How does a binder grip a helical surface where exposed aromatic rings and greasy side chains lie beside long, positively charged ones? The rings need cover from water, while the charges need polar partners. That is the problem posed by this RelE/ParE family toxin, from a type II toxin-antitoxin system of an unclassified Mesorhizobium. Every structure and outcome here comes from computer prediction, with nothing measured at the bench.

The target, possibly one domain of the protein: MRLVWTTSAKQDLGEIVTYIWYDSPSAAKRIRERVEKTTRYLRSQPYMGRVGELPDTREAFVPPSYRIVYRISDGTVSILRVLHTSRQWPPGPDAPADESS

The starting nanobody: EVQLVESGGGLVRAGGSLRLSCAASLRTFSSSNGWIGWFRQDPGKEREFVAAILLPDGGTSYPDSVKGRFTISKDNARNAVYLQMNNLKPEDTAVYYCAVELWEYNFLGSTEYWGQGTQVTVSS

The predicted pose of the binder on its target:
Amino acid sequence: MRLVWTTSAKQDLGEIVTYIWYDSPSAAKRIRERVEKTTRYLRSQPYMGRVGELPDTREAFVPPSYRIVYRISDGTVSILRVLHTSRQWPPGPDAPADESS
Amino acid sequence: EVQLVESGGGLVRAGGSLRLSCAASLRTFSSSNGWIGWFRQDPGKEREFVAAILLPDGGTSYPDSVKGRFTISKDNARNAVYLQMNNLKPEDTAVYYCAVELWEYNFLGSTEYWGQGTQVTVSS
Repeated sequence: MRLVWTTSAKQDLGEIVTYIWYDSPSAAKRIRERVEKTTRYLRSQPYMGRVGELPDTREAFVPPSYRIVYRISDGTVSILRVLHTSRQWPPGPDAPADESS
Repeated sequence: EVQLVESGGGLVRAGGSLRLSCAASLRTFSSSNGWIGWFRQDPGKEREFVAAILLPDGGTSYPDSVKGRFTISKDNARNAVYLQMNNLKPEDTAVYYCAVELWEYNFLGSTEYWGQGTQVTVSS
């Protein structure tokens, strides 16, 4: 299937890689590689993730602490978000969205 | 393709200082996405991370072993990075390598380039 990254998902990944980089450039490389590997699996096995909280979304775990929120439509896997597992998703009513493009 | 050339290594007594330089063949640091930094290696050991600086915004990272003693900086006009090493100890003796990692647009891949290394020797 075709794989597409949304602007929000690219921003999420960049923020995660940069955040980890300040602790360890090697650890940042490892998480980037795990995300890439997981998206490769989603392209060939798009239903491997669990059903997501939002309509028409699914979620794939990226060890140790991240998840990919994605959608399957018209032969395309769309990567919507990359989130730390402790981050609330979808955002709660009392937590304004941290998303600004 | 990136070429990295280190300089400034040498022999210094414990407690002394050295400044390493790395000249990079990047077009501009400010237009590159990634980081440049320093690793070191003793014979028979794995390379150890020493210092790194982000190319676009200049954020820095250090391991605890050098924090407070080593400072990385960049000069965008010269496409150069510097490592100021103060209060040197015999355990800082190693070959120091300049390295750059350029991230792909989607952050899913990267390209790494390494210099040839410069020897730093800290005597008692």

Numbering runs sequentially along each chain, without an antibody scheme. Initially, the binder's Trp35, Phe49, Ala52, Leu54 and Ser61 gather around the target's Trp21, Tyr22 and Pro25. Its CDR3 loop covers a hydrophobic stretch including Leu13 and Val17, and offers polar groups to Lys29 and Arg32. Substitutions are always in the binder, and each mutant is built on and compared with the incumbent, the best design so far.

## Position 57

Asp57, in CDR2, has no steady contact with the target. Does lengthening it, aspartate 57 to glutamate, matter?

The mutant is a poorer predicted binder, and the model cannot place it reliably. The charge is unchanged, and no lost contact explains the result.

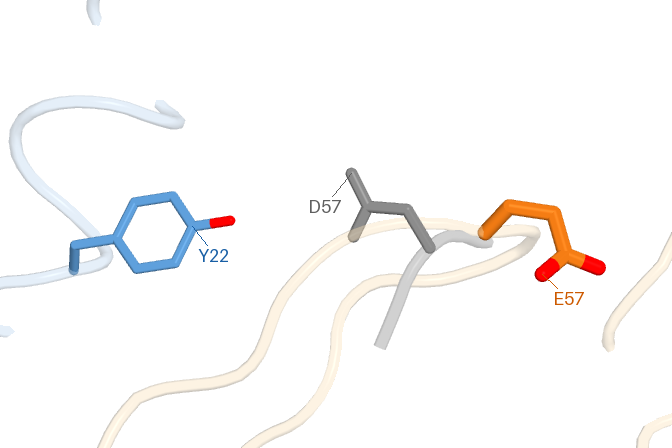
Aspartate 57 to glutamate near Tyr22, with the old side chain gray, the new one orange and target residues blue. Only one of the repeated predictions is pictured each time, with dashes for its possible hydrogen bonds; a bond that most other predictions lack is treated as absent in the text.

## Positions 54, 107 and 108

Leu54 rests against the target's Trp21 and Tyr22, Phe107 against Leu13, Gly14 and Val17, and Leu108 against Trp5, Leu13 and Glu36. What follows from leucine 54 to arginine, phenylalanine 107 to glycine and leucine 108 to isoleucine?

Predicted binding is far weaker, with no trustworthy arrangement of the complex. Deleting a ring and adding a charge probably spoil hydrophobic cover, though the effects cannot be separated.

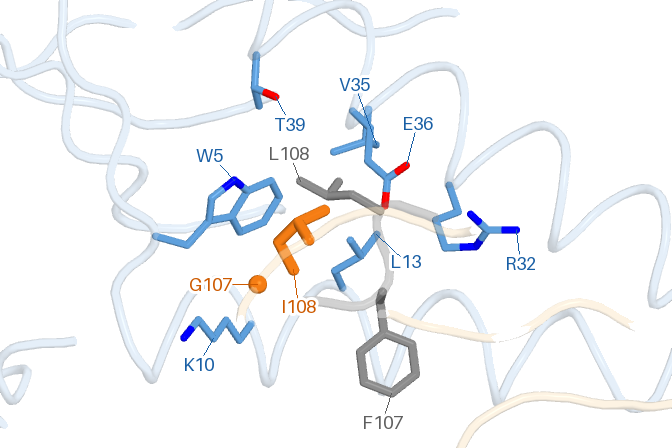
Phenylalanine 107 to glycine and leucine 108 to isoleucine, with the target's Trp5, Leu13 and Arg32.

## Position 103

Trp103, in CDR3, lies against the target's Val17 and Trp21. What does a smaller ring do, with tryptophan 103 to tyrosine?

Predicted binding is about the same, so tryptophan stays. The tyrosine leans on Arg32 instead, and the binder's Asn106 reaches Lys10. The new contacts may offset the old.

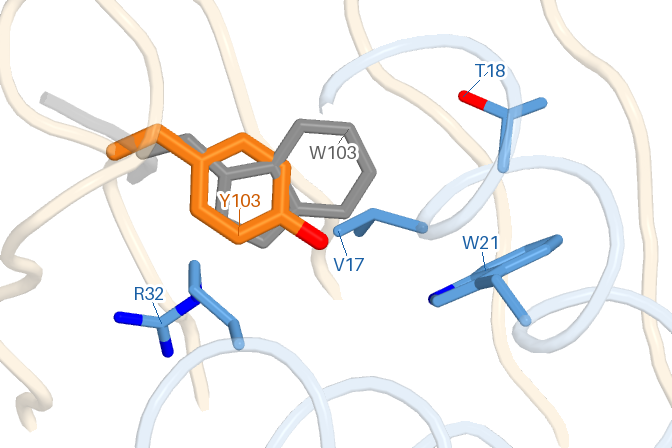
Tryptophan 103 to tyrosine, with the target's Val17, Trp21 and Arg32.

## Position 109

Gly109, in CDR3, only grazes the target's Arg32. What comes of giving it a side chain, glycine 109 to serine?

The modelled interaction gets stronger, and this mutant becomes the incumbent. Serine still only grazes Arg32, but the Leu108 backbone now hydrogen-bonds to that arginine, and Asn106 meets Lys10. Glu101 loses its salt bridge to Arg32, and Leu108 leaves Glu36. Serine, being less flexible than glycine, may settle the loop with its backbone facing the arginine.

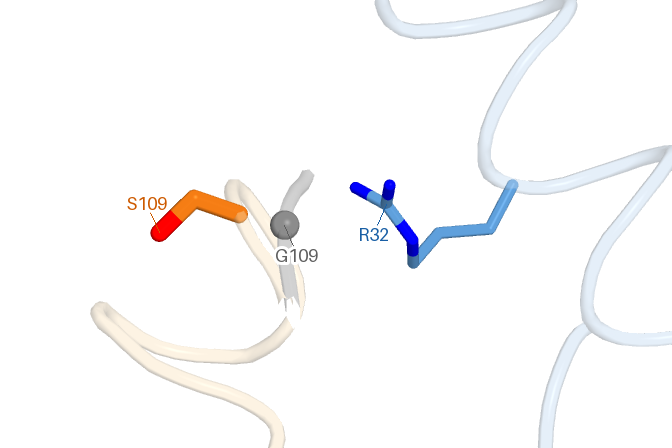
Glycine 109 to serine beside the target's Arg32.

## Positions 32, 35 and 58

Trp35, in CDR1, touches the target's Trp21 and Pro25, while Ser32 and Gly58 have no steady partners. How do serine 32 to isoleucine, tryptophan 35 to tyrosine and glycine 58 to aspartate fare together?

They are expected to reduce affinity sharply, and the binding geometry becomes uncertain. It is tempting to blame the contact residue, but this mutant cannot single it out.

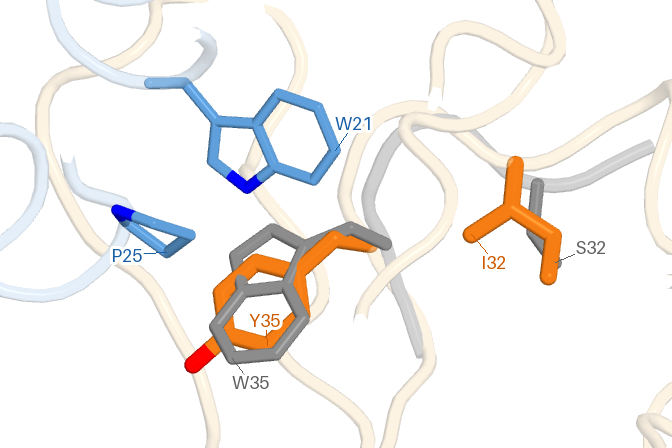
Tryptophan 35 to tyrosine and serine 32 to isoleucine, with the target's Trp21 and Pro25.

## Positions 61, 107 and 110

Ser61 nestles against the target's Trp21 and Tyr22, hydrogen-bonding to the latter's backbone. Phe107 covers Leu13, Gly14 and Val17, and both its backbone and Ser110 hydrogen-bond to Arg32. What about serine 61 to leucine, phenylalanine 107 to valine and serine 110 to phenylalanine?

The set is predicted to weaken binding. Leu61 touches Trp21, Tyr22 and Pro25, and Phe110 lies against Arg32, but neither keeps its hydrogen bond. Val107 loses steady contact, and Leu108 its backbone bond. New contacts, including Glu101's restored salt bridge, apparently fail to compensate.

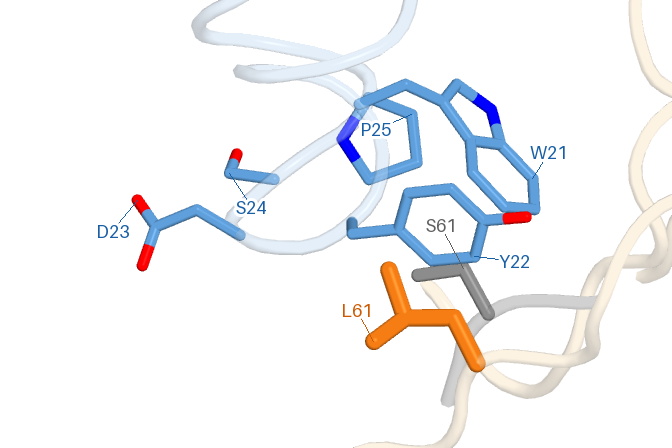
Serine 61 to leucine, with the target's Trp21, Tyr22 and Pro25.

## Positions 61, 107 and 108

Ser61 adjoins the target's aromatic pair, Phe107 its Leu13 and Val17, and Leu108 its Trp5. What happens with serine 61 to tyrosine, phenylalanine 107 to tyrosine and leucine 108 to tyrosine?

This is a much poorer predicted binder, with no dependable placement. Extra bulk may crowd the interface, or hydroxyls may be buried without partners.

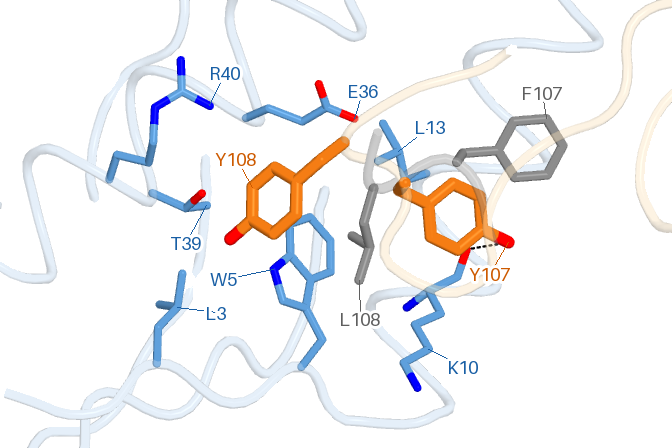
Phenylalanine 107 and leucine 108 to tyrosine, with the target's Trp5, Leu13 and Glu36.

## Positions 35, 54 and 60

Trp35 and Leu54 both contact the target's Trp21, while Thr60 brushes Trp21 and Tyr22. How does this patch take tryptophan 35 to isoleucine, leucine 54 to asparagine and threonine 60 to phenylalanine?

The modelled interaction gets much weaker, and the docking is unreliable. Smaller or polar replacements plausibly uncover Trp21, although the added phenylalanine could also interfere.

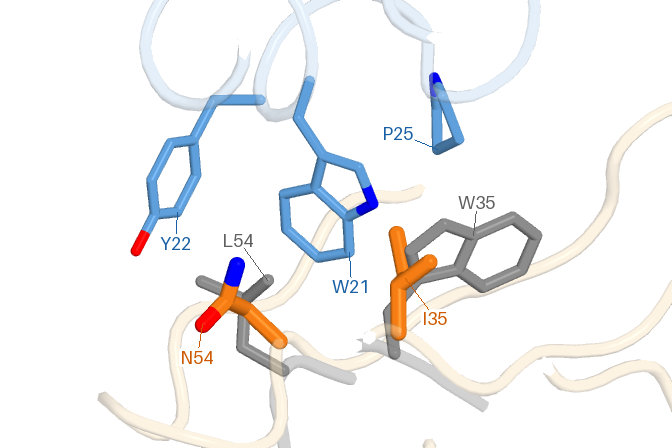
Tryptophan 35 to isoleucine and leucine 54 to asparagine, overlaid on the earlier pose near Trp21, Tyr22 and Pro25.

## Positions 107, 108 and 111

Phe107 and Leu108 cover hydrophobic target surface and hold Arg32 through their backbones, while Thr111 has no steady contact. Where do phenylalanine 107 to glycine, leucine 108 to isoleucine and threonine 111 to glutamate lead?

Predicted binding is far weaker, and no convincing complex emerges. The same pair at 107 and 108 has now fared badly in different company, which casts suspicion on it without dividing the blame.

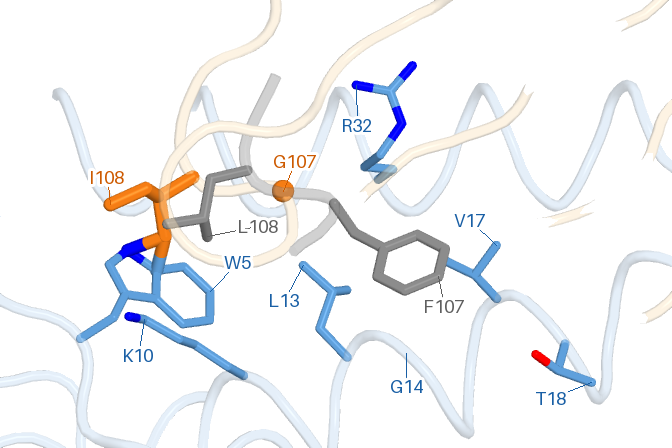
Phenylalanine 107 to glycine and leucine 108 to isoleucine, with the target's Trp5, Leu13 and Val17.

## Position 101

Glu101 now makes only glancing contact with the target's Lys29 and Arg32. Does its charge matter, as tested by glutamate 101 to arginine?

The reversal is expected to reduce affinity greatly, leaving the binder's position in doubt. Repulsion from those positive side chains is the likely cause, since charges act beyond touching distance.

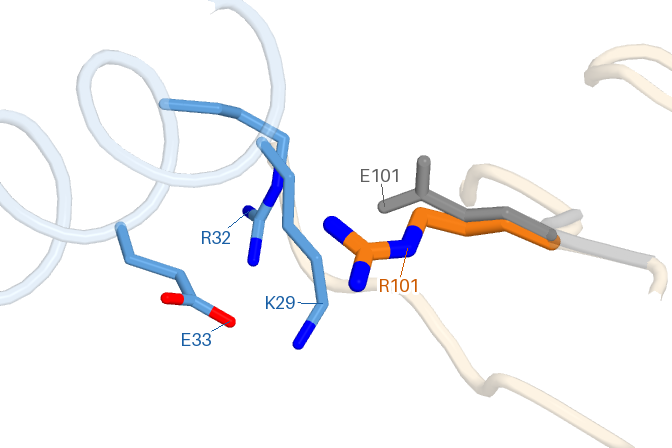
Glutamate 101 to arginine, overlaid on the earlier pose near Lys29, Arg32 and Glu33.

## Position 32

The binder's Ser32 makes no steady target contact. What does serine 32 to isoleucine do alone?

It is predicted to weaken binding. Isoleucine finds no partner either. Glu101 regains its salt bridge and Leu108 its contact with Glu36, but Phe107 loses its backbone bond to the target's Arg32, suggesting an indirect shift in CDR3.

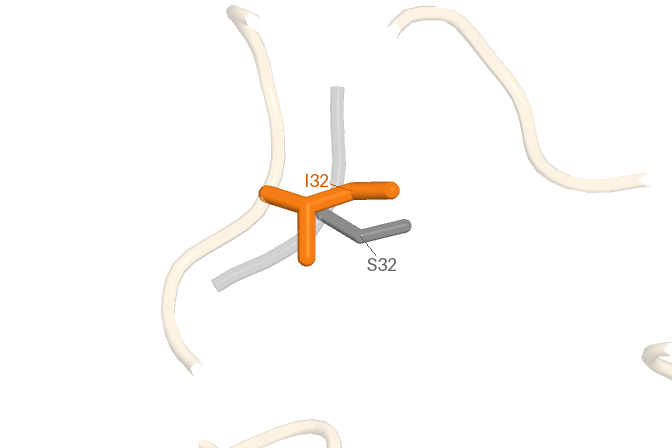
Serine 32 to isoleucine, with no target residue close enough to draw.

## Positions 57, 108 and 110

Asp57 skims the target's Tyr22, Leu108 meets Trp5, and Ser110 hydrogen-bonds to Arg32. How about aspartate 57 to asparagine, leucine 108 to phenylalanine and serine 110 to aspartate?

The result is a far poorer predicted binder that the model cannot position with confidence. An acid near arginine looks attractive, but any benefit may be outweighed by poor fit, perhaps of the ring at 108.

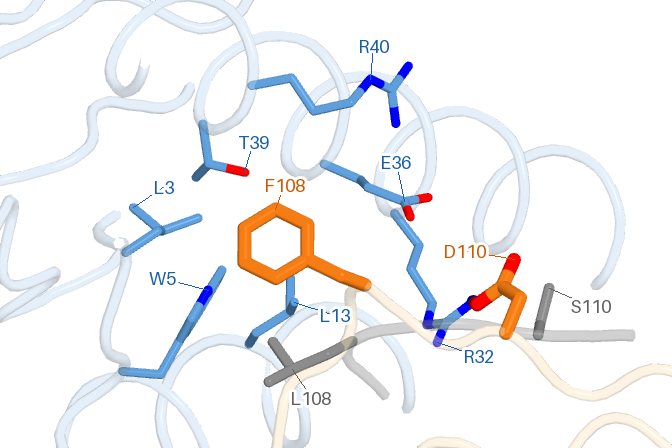
Leucine 108 to phenylalanine and serine 110 to aspartate, with the target's Trp5, Leu13 and Arg32.

## Position 111

Thr111, in CDR3, has no lasting partner on the target. What is the effect of threonine 111 to glutamate by itself?

The modelled interaction gets weaker. Glutamate makes no steady contact, the backbones of Phe107 and Leu108 release Arg32, and Glu112 leaves Lys29. In this setting, the substitution seems to disturb its loop.

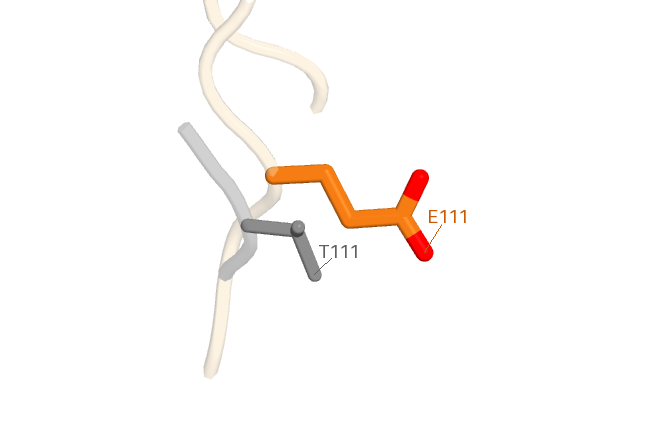
Threonine 111 to glutamate, with no target residue within drawing range.

## Position 58

Gly58, in CDR2, also lacks steady contact. Does glycine 58 to aspartate make a difference alone?

Predicted binding is weaker, and the pose is uncertain. Contacts offer no explanation, though glycine may permit a turn that aspartate strains.

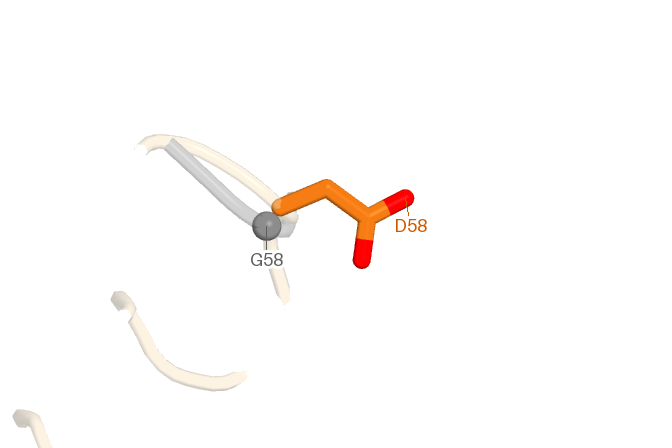
Glycine 58 to aspartate, overlaid on the earlier pose, with no target residue nearby.

## Positions 54, 108 and 109

Leu54 touches the target's Trp21 and Tyr22, Leu108 touches Trp5, and Ser109 sits at the edge of Arg32. What of leucine 54 to histidine, leucine 108 to asparagine and serine 109 to lysine?

Together they are predicted to weaken binding severely, and no reliable complex forms in the model. Polar groups replace greasy ones and lysine arrives beside arginine, either of which could be costly.

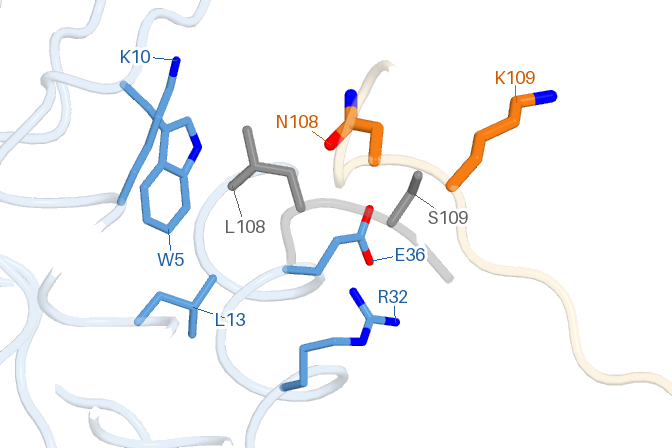
Leucine 108 to asparagine and serine 109 to lysine, overlaid on the earlier pose near Trp5, Leu13 and Arg32.

## Positions 108, 109 and 110

Leu108, Ser109 and Ser110 run past the target's Arg32, the outer residues hydrogen-bonding to it. How does this stretch respond to leucine 108 to isoleucine, serine 109 to leucine and serine 110 to glutamate?

Expected affinity falls steeply, and the placement is doubtful. Altered branching and larger side chains may deform the backbone that receives the arginine.

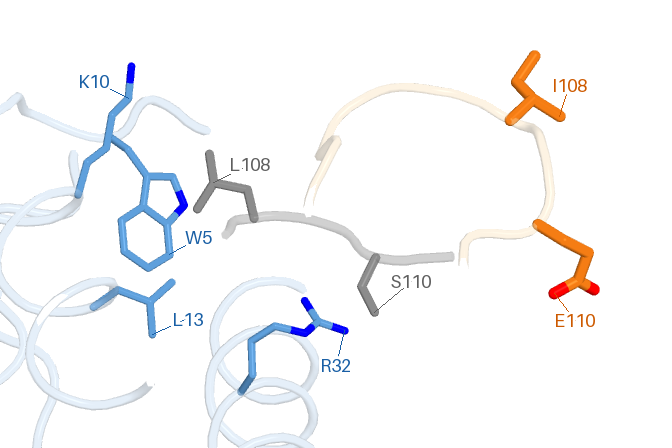
Leucine 108 to isoleucine and serine 110 to glutamate, overlaid on the earlier pose near Trp5, Lys10 and Arg32.

## Positions 35, 56 and 104

Trp35 rests on the target's Trp21 and Pro25, whereas Pro56 and Glu104 have no steady contacts. What do tryptophan 35 to tyrosine, proline 56 to arginine and glutamate 104 to leucine bring?

They are expected to enhance affinity, and all pass into the new incumbent. Tyr35 keeps tryptophan's partners, Arg56 and Leu104 find none, and Ser61 gains a hydrogen bond to the Trp21 backbone. The credit cannot be assigned, but tyrosine is evidently acceptable here, so its earlier setback may have come from its companions.

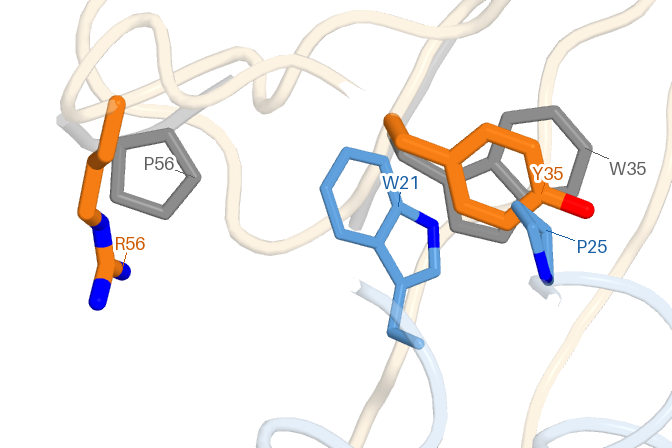
Tryptophan 35 to tyrosine and proline 56 to arginine, with the target's Trp21 and Pro25.

## Positions 61, 107 and 110 again

Ser61 hydrogen-bonds to the backbone of the target's Trp21 and Tyr22, Phe107 covers Leu13, Gly14 and Val17, and Ser110 now just brushes Arg32. What happens with serine 61 to asparagine, phenylalanine 107 to leucine and serine 110 to histidine?

Predicted binding is much weaker, with no settled geometry. Similar chemistry may not suffice: asparagine is longer than serine, and leucine lacks a flat ring.

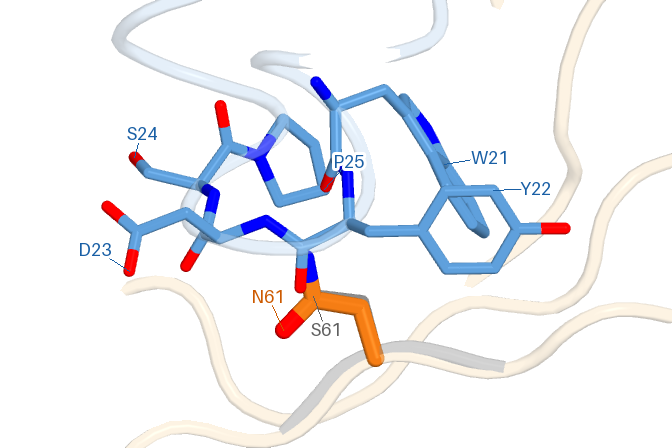
Serine 61 to asparagine, overlaid on the earlier pose near Trp21, Tyr22 and Pro25.

## Positions 32, 57 and 111

The binder's Ser32 and Thr111 lack steady contacts, and Asp57 grazes the target's Tyr22. What results from serine 32 to isoleucine, aspartate 57 to serine and threonine 111 to glutamate?

This mutant is a better predicted binder and becomes the incumbent. Ser57 still only grazes Tyr22, and the others gain no partners, so contacts do not explain it. Ile32 and Glu111 each lowered predicted binding alone, but both the background and their companions differ now, so Ser57 cannot simply take the credit.

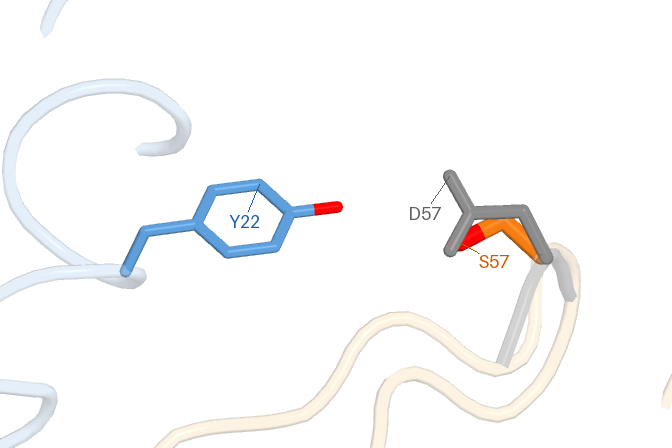
Aspartate 57 to serine beside the target's Tyr22.

## What the target wants

That last mutant is the best overall, a far better predicted binder than the start, with a confidently modelled interface. It carries Ile32, Tyr35, Arg56, Ser57, Leu104, Ser109 and Glu111.

Its sequence: EVQLVESGGGLVRAGGSLRLSCAASLRTFSSINGYIGWFRQDPGKEREFVAAILLRSGGTSYPDSVKGRFTISKDNARNAVYLQMNNLKPEDTAVYYCAVELWLYNFLSSEEYWGQGTQVTVSS

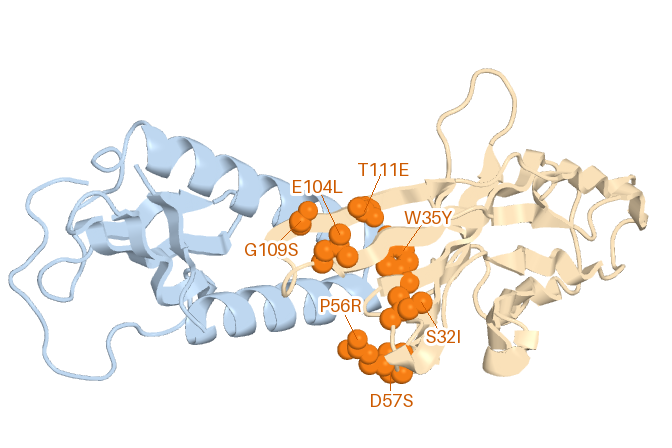
The final complex, with the target pale blue, the binder pale orange and side chains that differ from the start as orange spheres.

The predictions favor hydrophobic cover for the target's Trp21, Tyr22 and Pro25: an aromatic at binder position 35, supported by Phe49, Ala52 and Leu54, with a small Ser61 bonding to the target backbone. In CDR3 they favor an aromatic at 103, Phe107 over Leu13, Gly14 and Val17, and Leu108 against Trp5 and Lys10, which Asn106 also touches. These preferences rest largely on contacts and combined substitutions.

Around the target's Arg32 and Lys29, they favor serines at 109 and 110, backbone hydrogen bonds from 107 and 108, and acids at 101 and 112. They argue against positive charge at 101 and aspartate in place of Gly58, and against combinations that shrink or polarize the hydrophobic contacts or enlarge the interface serines. Positions without steady contacts also matter to predicted binding, and are best judged in the design that will carry them.